# Nanobody changes against an Actinomyces iron ABC transporter ATP-binding protein

Target, the iron ABC transporter ATP-binding protein from Actinomyces (possibly a single domain): MTRVLLLDDVSLHRGSTQILDHLSWRVDEGQHWVVLGPNGAGKTTAARIAGARLFPSSGAVEVLGRRLGRVDISELHPRIGLSSSAMASTFQAGDRVLDIVLSASYGRIGVWREEYEDKDTERATALLTALGSGALIERPWASLSSGERKRVEIARALMPDPELLILDEPASGLDVAGREQLLGALSQIVATPSSPTMIMVTHHLEEIPVGFTHALALRDGRAVGAGALDEVLTSSTMSAAFGLPLEIARDRGRFTARGLSGPAVRSGDHQS

Starting nanobody, numbered sequentially: EVQLVESGGGLVQAGGSLRLSCVASGITIDENLMAWYRQPPGNERDWVATIFEGGTRYADSVKGRFTVSRDNAKNTLYLQMNSLEPEDTATYYCWDYDFNIWGQGTLVTVSS

Co-folded model of the target and the binder:
């Protein structure tokens, strides 16, 4: 199994605040990981280290076979797919969706080589189609819903053909329809034989797409569970990770979590 | 428009110092991972230094002589270069990880 990511006894401090505390985590090619835990558990920090955006205070990190702290990060960058609201904020209202996805090669062109080819247009079109977004290709950015924009941003992140794709709360802010469309699109990508290894950070078990294989459950910068999805997404492990008695259910490849004390019964929820 | 513009290069005697600046526009660089690279004449680009949230890293060839820093109020990344050697002669570029953008470069020539 080709190793994509290795964190070996990683700790990270910001001033006096410890964010990660002796975290060990191994991701192999072809695995698709969800990172779960409460706010403040270290999920975003772990994802940033996986993206070569942060370096640990102690311990060792390898990303795509490169030890962090001794590697030319700019050469690692095109091998990692990232999506960010900061990048999306640079798109203009009239920018055509196809051109937004094609622009993912912009930094390579600006680094003193690379000519854009018809194969780039074919790839961008194929990615948008695979994400259920083929009808959007000619549309202006401003005309897109939030969910449509998220799918375009992911297509853009996939455009350089990365070996590792990192998604930090990709369904955040979406309504049920937008979320489910995004999760379906991610499941389609995962089903593709040439898909990158994927790491997705989320707070919600309901946001785990069908086809994800592994989970890392974090609390207070430590792994509470790590491994195959079915071994980690248990009531015991999720209760420990979130610090609350939880019952985990699985239905047709999707997960739900409920508090054992249950929410108050609301009028209008009396259905058969 | 997002842009990075380097300045501060020039001719300097061996043993001297220079401070390079990289001014960012169209983005805020507060906690971005950013780096300095250099391209010696006729050679490939080499990594020099990286700054990120809470830390810095340096290539072995410059460790102890160069310091990367940033001034958030001026939206500017700096490279302080001390004890310059002729081998430091290169065009120096800044790079932002999140946007994958490069500046146009500033030439440093160190004479013996």
């Amino acid at each position: 199994m080709t190793r994509v990511l290795l964190l070996d006894d990683v700790s990270l401090h910001r001033g006096s605040t410890q964010i990660l505390d002796h975290l060990s985590w191994r991701v192999d090619e072809g695995q698709h990981w969800v990172v779960l835990g409460p706010n403040g558990a270290g999920k975003t920090t772990a994802a940033r280290i996986a993206g070569a955006r942060l370096f640990p205070s102690s311990g060792a990190v390898e990303v795509l076979g490169r030890r962090l702290g001794r590697v030319d990060i700019s050469e690692l960058h095109p091998r990692i797919g990232l999506s960010s609201s900061a990048m999306a904020s640079t798109f203009q209202a009239g920018d055509r969706v196809l051109d937004i996805v094609l622009s993912a090669s912009y930094g390579r062109i600006g680094v003193w080589r690379e000519e854009y080819e018809d194969k780039d247009t074919e790839r961008a079109t194929a990615l948008l189609t695979a994400l259920g977004s083929g009808a959007l290709i000619e549309r202006p950015w401003a005309s897109l819903s939030s969910g449509e924009r998220k799918r375009v941003e992911i297509a853009r992140a996939l455009m350089p053909d990365p070996e590792l794709l990192i998604l930090d709360e990709p369904a955040s802010g979406l309504d049920v329809a937008g979320r489910e469309q995004l999760l379906g699109a991610l499941s389609q990508i995962v089903a593709t034989p040439s898909s990158p290894t994927m790491i997705m950070v989320t707070h919600h078990l309901e946001e785990i797409p069908v086809g994800f294989t592994h989970a890392l459950a974090l609390r207070d910068g430590r792994a509470v569970g790590a491994g195959a999805l079915d071994e980690v997404l248990t009531s015991s492990t999720m209760s420990a990770a979130f610090g609350l008695p939880l019952e985990i259910a699985r239905d047709r490849g999707r997960f739900t979590a409920r508090g054992l004390s249950g929410p108050a019964v609301r009028s209008g929820d009396h259905q058969s | 428009e997002v842009q990075l513009v380097e300045s501060g290069g020039g001719l300097v005697q061996a043993g001297g110092s220079l401070r390079l600046s990289c001014v960012a526009s169209g983005i805020t660089i507060d906690e971005n991972l950013m780096a300095w690279y250099r391209q010696p004449p006729g050679n490939e680009r080499d990594w020099v230094a990286t700054i990120f949230e809470g830390g810095t890293r340096y290539a072995d060839s410059v460790k102890g002589r160069f310091t990367v820093s940033r001034d958030n109020a001026k939206n500017t990344l700096y490279l302080q270069m001390n004890s310059l050697e002729p081998e430091d002669t290169a065009t120096y570029y800044c790079w932002d990880y999140d946007f994958n953008i490069w500046g146009q470069g500033t030439l440093v020539t160190v004479s013996s």

All structures and outcomes below were computed by a prediction model rather than measured, and real binding may differ.

## F52->A + R57->G

The first mutant made the CDR2 changes F52->A + R57->G and was superior to the starting design by the score. The binder's F52 had rested against target L54 and F55, whereas alanine reached only F55. R57 had lain against target F55 and hydrogen-bonded to the P56 backbone; glycine merely grazed F55 and G69.

Binder E53 lost its packing against target R14 but gained a backbone-to-backbone hydrogen bond with F55. Removing bulk may have let the loop settle closer, though neither change was tested alone. This mutant became the parent sequence.

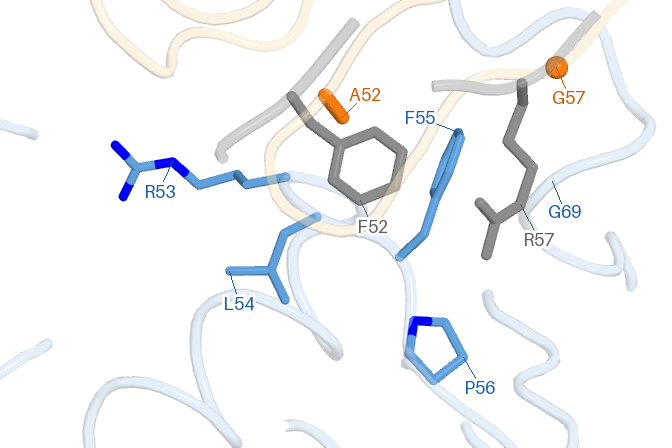
F52->A + R57->G near target L54, F55, P56 and G69, with old side chains gray, new ones orange and target residues blue. The close-ups each come from a single predicted structure, whose polar contacts are dashed; the description keeps to bonds found in a majority of the models.

## L33->F

In CDR1, L33->F was predicted to diminish binding. Leucine had contacted target R53 and I73, and phenylalanine extended that reach to F55. Elsewhere, binder T56 gained a backbone hydrogen bond to target R70, but binder Y37 lost its bond to the target's S74 backbone and binder W95 left target I73. The larger ring may have disturbed the neighboring framework contacts, and leucine was retained.

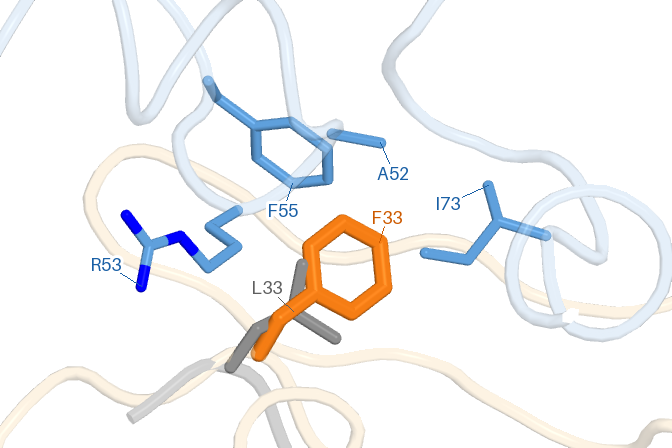
L33->F beside target A52, R53, F55 and I73.

## G54->A + G57->V

The CDR2 pair G54->A + G57->V left the score about level. Alanine, like the glycine before it, only brushed the target, while valine made fuller contact with target F55 and G69. The backbone bond between binder E53 and target F55 disappeared, possibly offsetting the added packing. Neither change was kept.

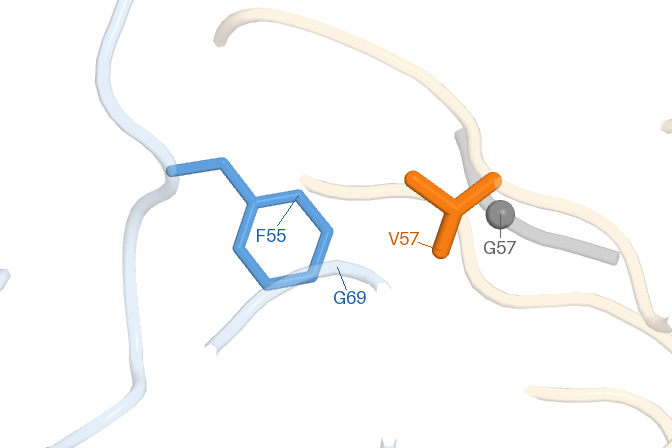
G57->V with target F55 and G69.

## G26->E + G55->P

Combining G26->E in CDR1 with G55->P in CDR2 gave a mutant inferior by the score, and it was set aside. Position 26 had no lasting target contact with either residue. Proline pressed against target F55, which glycine had only skimmed, and binder E53 lost its backbone bond to F55. The previous mutant had tolerated that loss, so proline's restricted backbone is a more plausible cause, although the added charge at 26 cannot be excluded.

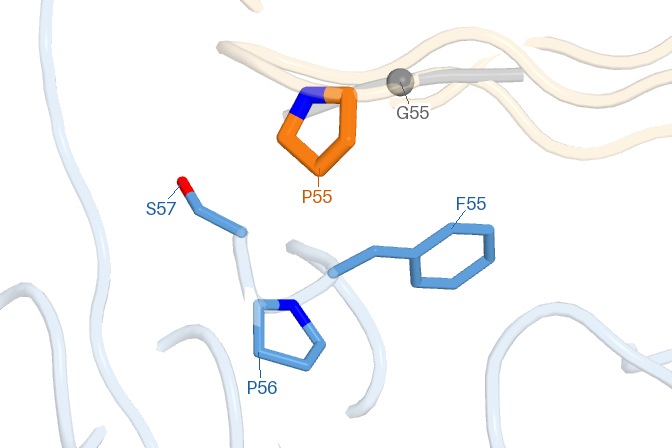
G55->P next to target F55, P56 and S57.

## G55->I + Y97->N

G55->I + Y97->N, spanning CDR2 and CDR3, was predicted to diminish binding greatly. The binder's Y97 had nestled among target A52, R53, I73, H77 and L82 and hydrogen-bonded to the G51 backbone. Asparagine bonded to the target's A52 backbone instead and preserved the main-chain bond to H77, but supplied none of the ring's packing.

Isoleucine leaned on target F55, while binder E53 lost its backbone bond there and binder L33 left target R53. Losing the ring probably mattered, but the two effects were not separated. The parent sequence stood.

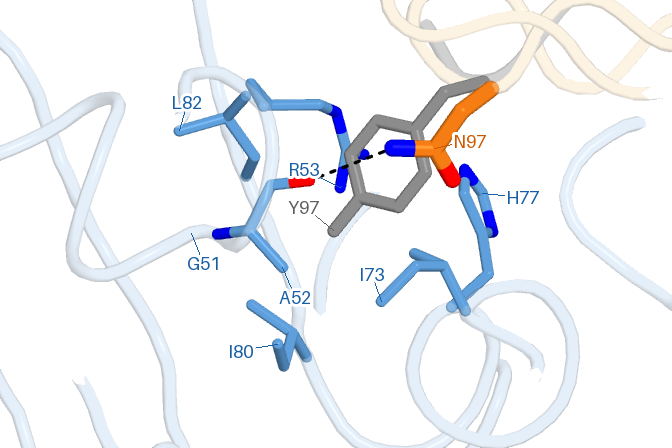
Y97->N among target G51, A52, R53, I73, H77 and L82.

## D98->Q + N100->L

With D98->Q + N100->L in CDR3, predicted binding was essentially unchanged. Glutamine exchanged the aspartate's salt bridge to target R53 for contact with A86. Leucine touched target H77, as asparagine had, and also reached M87, while binder Y97 lost its backbone bond to H77. New packing may have balanced the lost polar interactions. The pair was not carried forward.

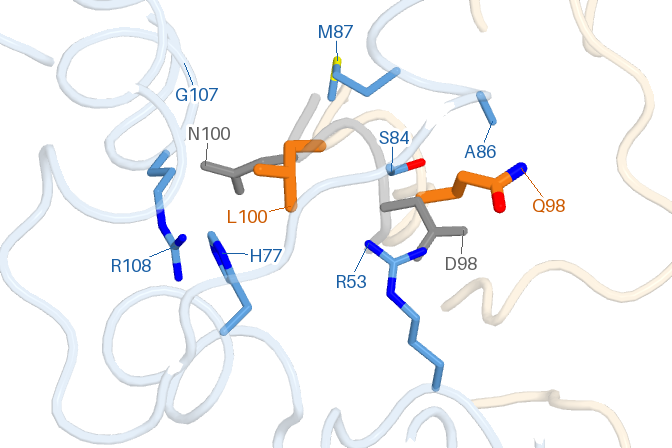
D98->Q + N100->L with target R53, H77, A86 and M87.

## Y97->G

The single CDR3 change Y97->G proved inferior by the score and was dropped. Glycine made main-chain hydrogen bonds to target R53 and H77, but the tyrosine's bond to G51 and its packing from A52 to L82 were gone. This isolated the value of the side chain, suggesting that backbone bonds could not replace a ring covering this partly hydrophobic patch.

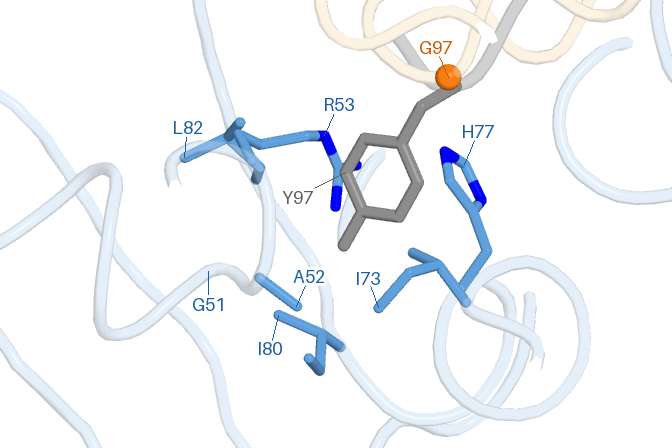
Y97->G amid target G51, A52, R53, I73, H77 and L82.

## D98->N + I101->V

A mutant carrying D98->N + I101->V in CDR3 scored about even with the parent sequence, which stayed in place. Neutral asparagine still lay against target R53, though without the salt bridge. At binder position 101, contact moved from target I109 to R108. As with glutamine earlier, the negative charge at 98 appeared dispensable in this setting.

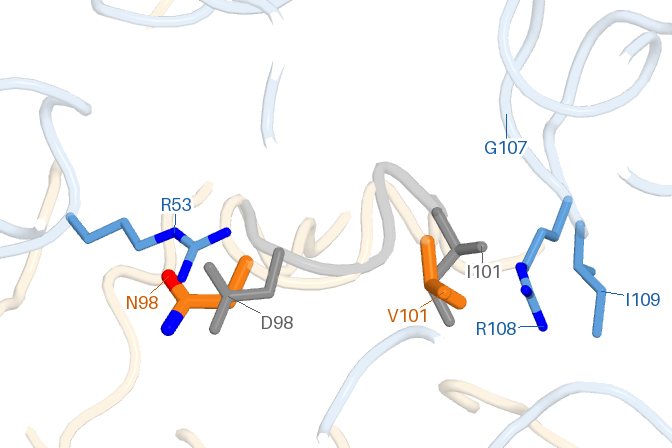
D98->N + I101->V near target R53, R108 and I109.

## N32->D + G57->Y

Pairing N32->D in CDR1 with G57->Y in CDR2 made no appreciable difference to the score. Neither residue at 32 engaged the target steadily. Tyrosine settled against target F55 and G69, which glycine had scarcely reached, and binder E53 again lost its backbone bond to F55. Added bulk at 57 seemed tolerated without being useful, and the mutant was not adopted.

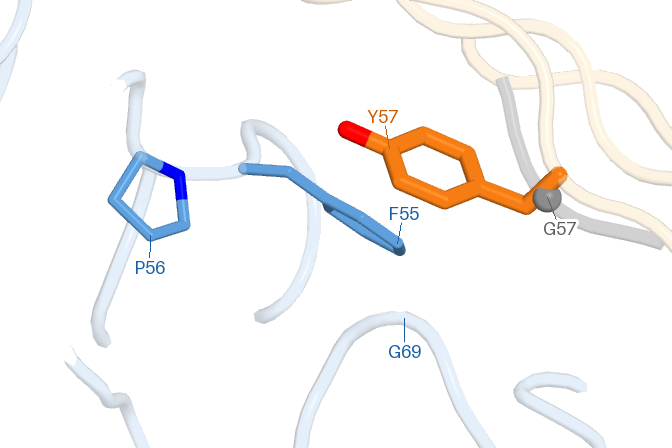
G57->Y beside target F55, P56 and G69.

## A52->T + Y97->F

A52->T + Y97->F, in CDR2 and CDR3, was predicted to boost binding. Alanine had touched only target F55; threonine added contact with L54 and a hydrogen bond to the F55 backbone, which suits a short side chain bearing a hydroxyl. Phenylalanine gave up tyrosine's bond to target G51 and its contact with target A52, yet remained against R53, I73, H77 and L82.

Binder E31 also gained a backbone bond to target R48 and binder N100 reached target G107, while binder E53 lost its backbone bond to F55. This comparison alone could not apportion the credit. Both changes entered the parent sequence.

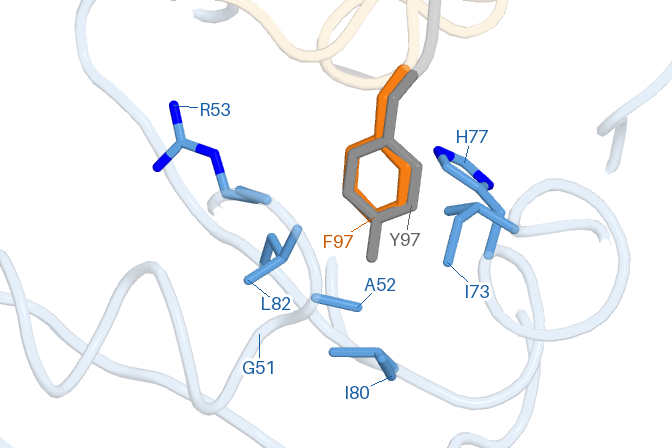
Y97->F among target G51, A52, R53, I73, H77 and L82.

## L33->P + N100->D

By the score, L33->P + N100->D, in CDR1 and CDR3, was inferior. Proline kept leucine's contact with target R53 but not I73, whereas aspartate met target H77 and G107 just as asparagine had. Binder T50 and T52 picked up target I73 and R53, respectively, and binder E31 lost its bond to target R48. Proline may have distorted CDR1, or the charge at 100 may have been unfavorable. Both changes were discarded.

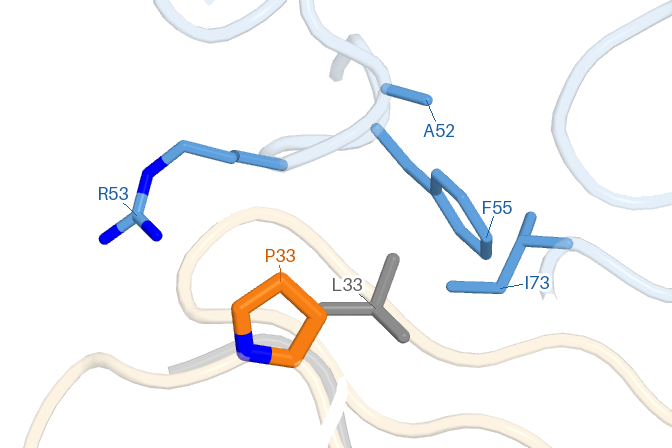
L33->P with target A52, R53, F55 and I73.

## T52->S + F97->Y

Predicted binding held steady with T52->S in CDR2 and F97->Y in CDR3, so the parent sequence was retained. Serine reproduced threonine's contacts, including the bond to the target's F55 backbone, and tyrosine recovered target G51 and A52. Binder V2 and L33 gained contact with target T90 and F55, respectively.

This mutant differed from the previous parent sequence only by serine in place of alanine at 52. Its matching the newer one suggests that a hydroxyl at 52 was useful, and that either ring served at 97.

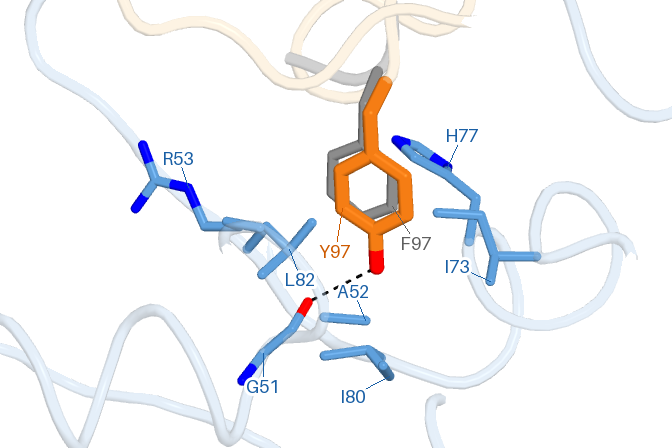
F97->Y near target G51, A52, R53, I73, H77 and L82.

## N100->Y

The CDR3 mutant N100->Y came out superior by the score. Asparagine had rested on target H77 and G107, but tyrosine only grazed M87 and G107, and the nanobody shifted on the target. The backbones of binder G54, G55 and Y58 now hydrogen-bonded to target S57, F55 and G69, respectively. Binder E31 lost its bond to target R48, Y37 its bond to the target's S74 backbone, and W95 its contact with target I73.

The tyrosine's own contacts did not explain the gain, which may have come from the reseating of CDR2. This mutant became the parent sequence.

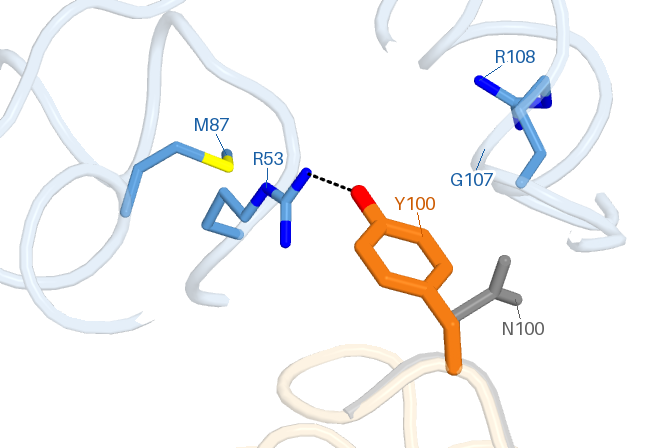
N100->Y near target R53, M87, G107 and R108, with the old binder laid onto the new pose.

## F97->T + D98->E

The adjacent CDR3 changes F97->T + D98->E were predicted to diminish binding and were not kept. In the shifted pose, phenylalanine had covered target I73, S74 and H77; threonine made only glancing contact with R53 and H77. Glutamate retained the charge but lost the salt bridge to target R53, just brushing I109. Since earlier mutants had tolerated losing that bridge, the missing ring is the likelier cause.

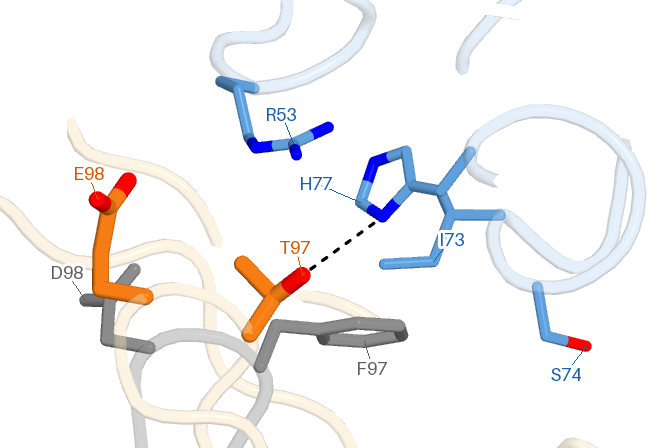
F97->T + D98->E beside target R53, I73, S74 and H77.

## G55->S

G55->S in CDR2 was inferior to the parent sequence by the score. Glycine had bonded backbone to backbone with target F55. Serine lay against F55 and bonded to its backbone through the side chain instead, while binder G54 lost its bond to target S57. Glycine may allow a loop shape that other residues adopt poorly, consistent with the proline and isoleucine mutants, and it stayed.

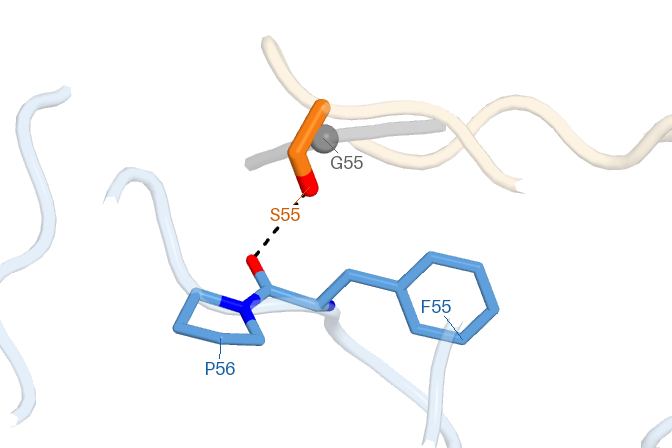
G55->S next to target F55 and P56.

## T56->N + G57->Q

The CDR2 mutant T56->N + G57->Q was far inferior by the score and was abandoned. Both original residues had only lightly touched target F55 and G69. The mutant could not be placed reliably on the target, so no contacts were available to explain the drop or assign it to either change.

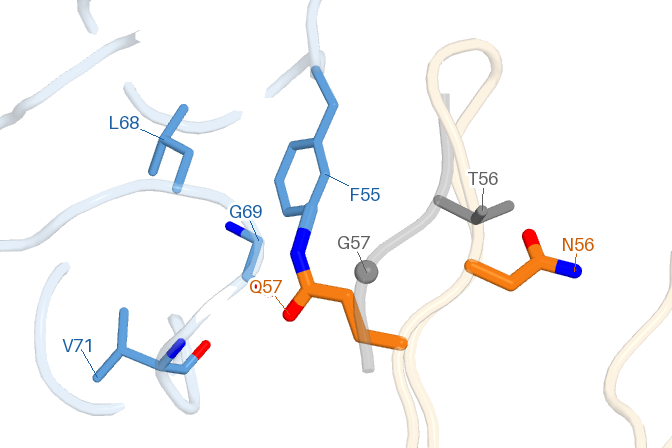
T56->N + G57->Q with target F55, L68, G69 and V71.

## G54->L + D98->L

Together, G54->L in CDR2 and D98->L in CDR3 were predicted to diminish binding sharply. Glycine had made a backbone bond to target S57, and aspartate a salt bridge to target R53. No trustworthy arrangement of the new complex emerged, so crowding of the CDR2 turn by leucine remains only a guess. The parent sequence was left as it was.

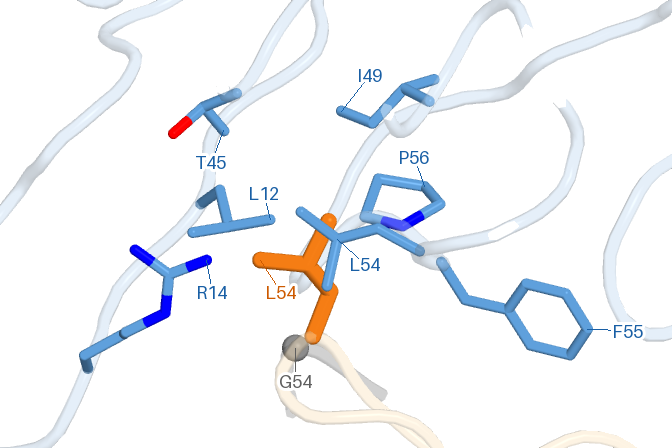
G54->L near target L12, R14, L54, F55 and P56, with the mutant laid onto the earlier design's pose.

## F52->T + R57->G + Y97->F + N100->Y

The best design overall carried these four changes. It was far superior to the starting nanobody by the score, and its interface was predicted with confidence.

Final sequence: EVQLVESGGGLVQAGGSLRLSCVASGITIDENLMAWYRQPPGNERDWVATITEGGTGYADSVKGRFTVSRDNAKNTLYLQMNSLEPEDTATYYCWDFDFYIWGQGTLVTVSS

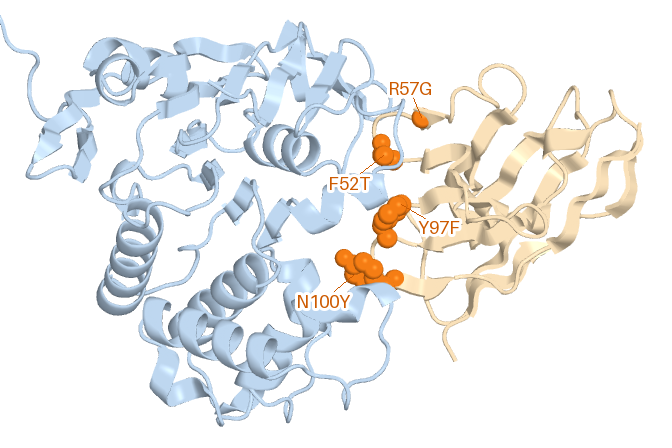
The whole final complex, with the target pale blue, the binder pale orange and side chains that differ from the start as orange spheres.

The predictions favored a compact CDR2 lying along the target loop around F55. That meant a small hydroxyl-bearing residue at binder position 52 and glycine at 55, with backbone hydrogen bonds from G54, G55 and Y58. Glycine sufficed at 57, where mutants carrying valine or tyrosine brought no gain. In CDR3, they favored an aromatic ring at 97 against target I73 and H77, and tyrosine at 100, whose benefit appeared indirect.

Binder L33 against target R53 and I73, and framework Y37 and W47 around target D72, also carried the modelled interface. Binder E53 formed salt bridges with target R14 and R48, though it was never varied; the bridge from binder D98 to target R53 seemed replaceable, at least before the pose shifted.

The predictions argued against removing the ring at 97, adding a side chain at 55 or putting phenylalanine at 33. Proline at 33, T56->N + G57->Q and G54->L + D98->L were also disfavored, although those changes were tested only in pairs.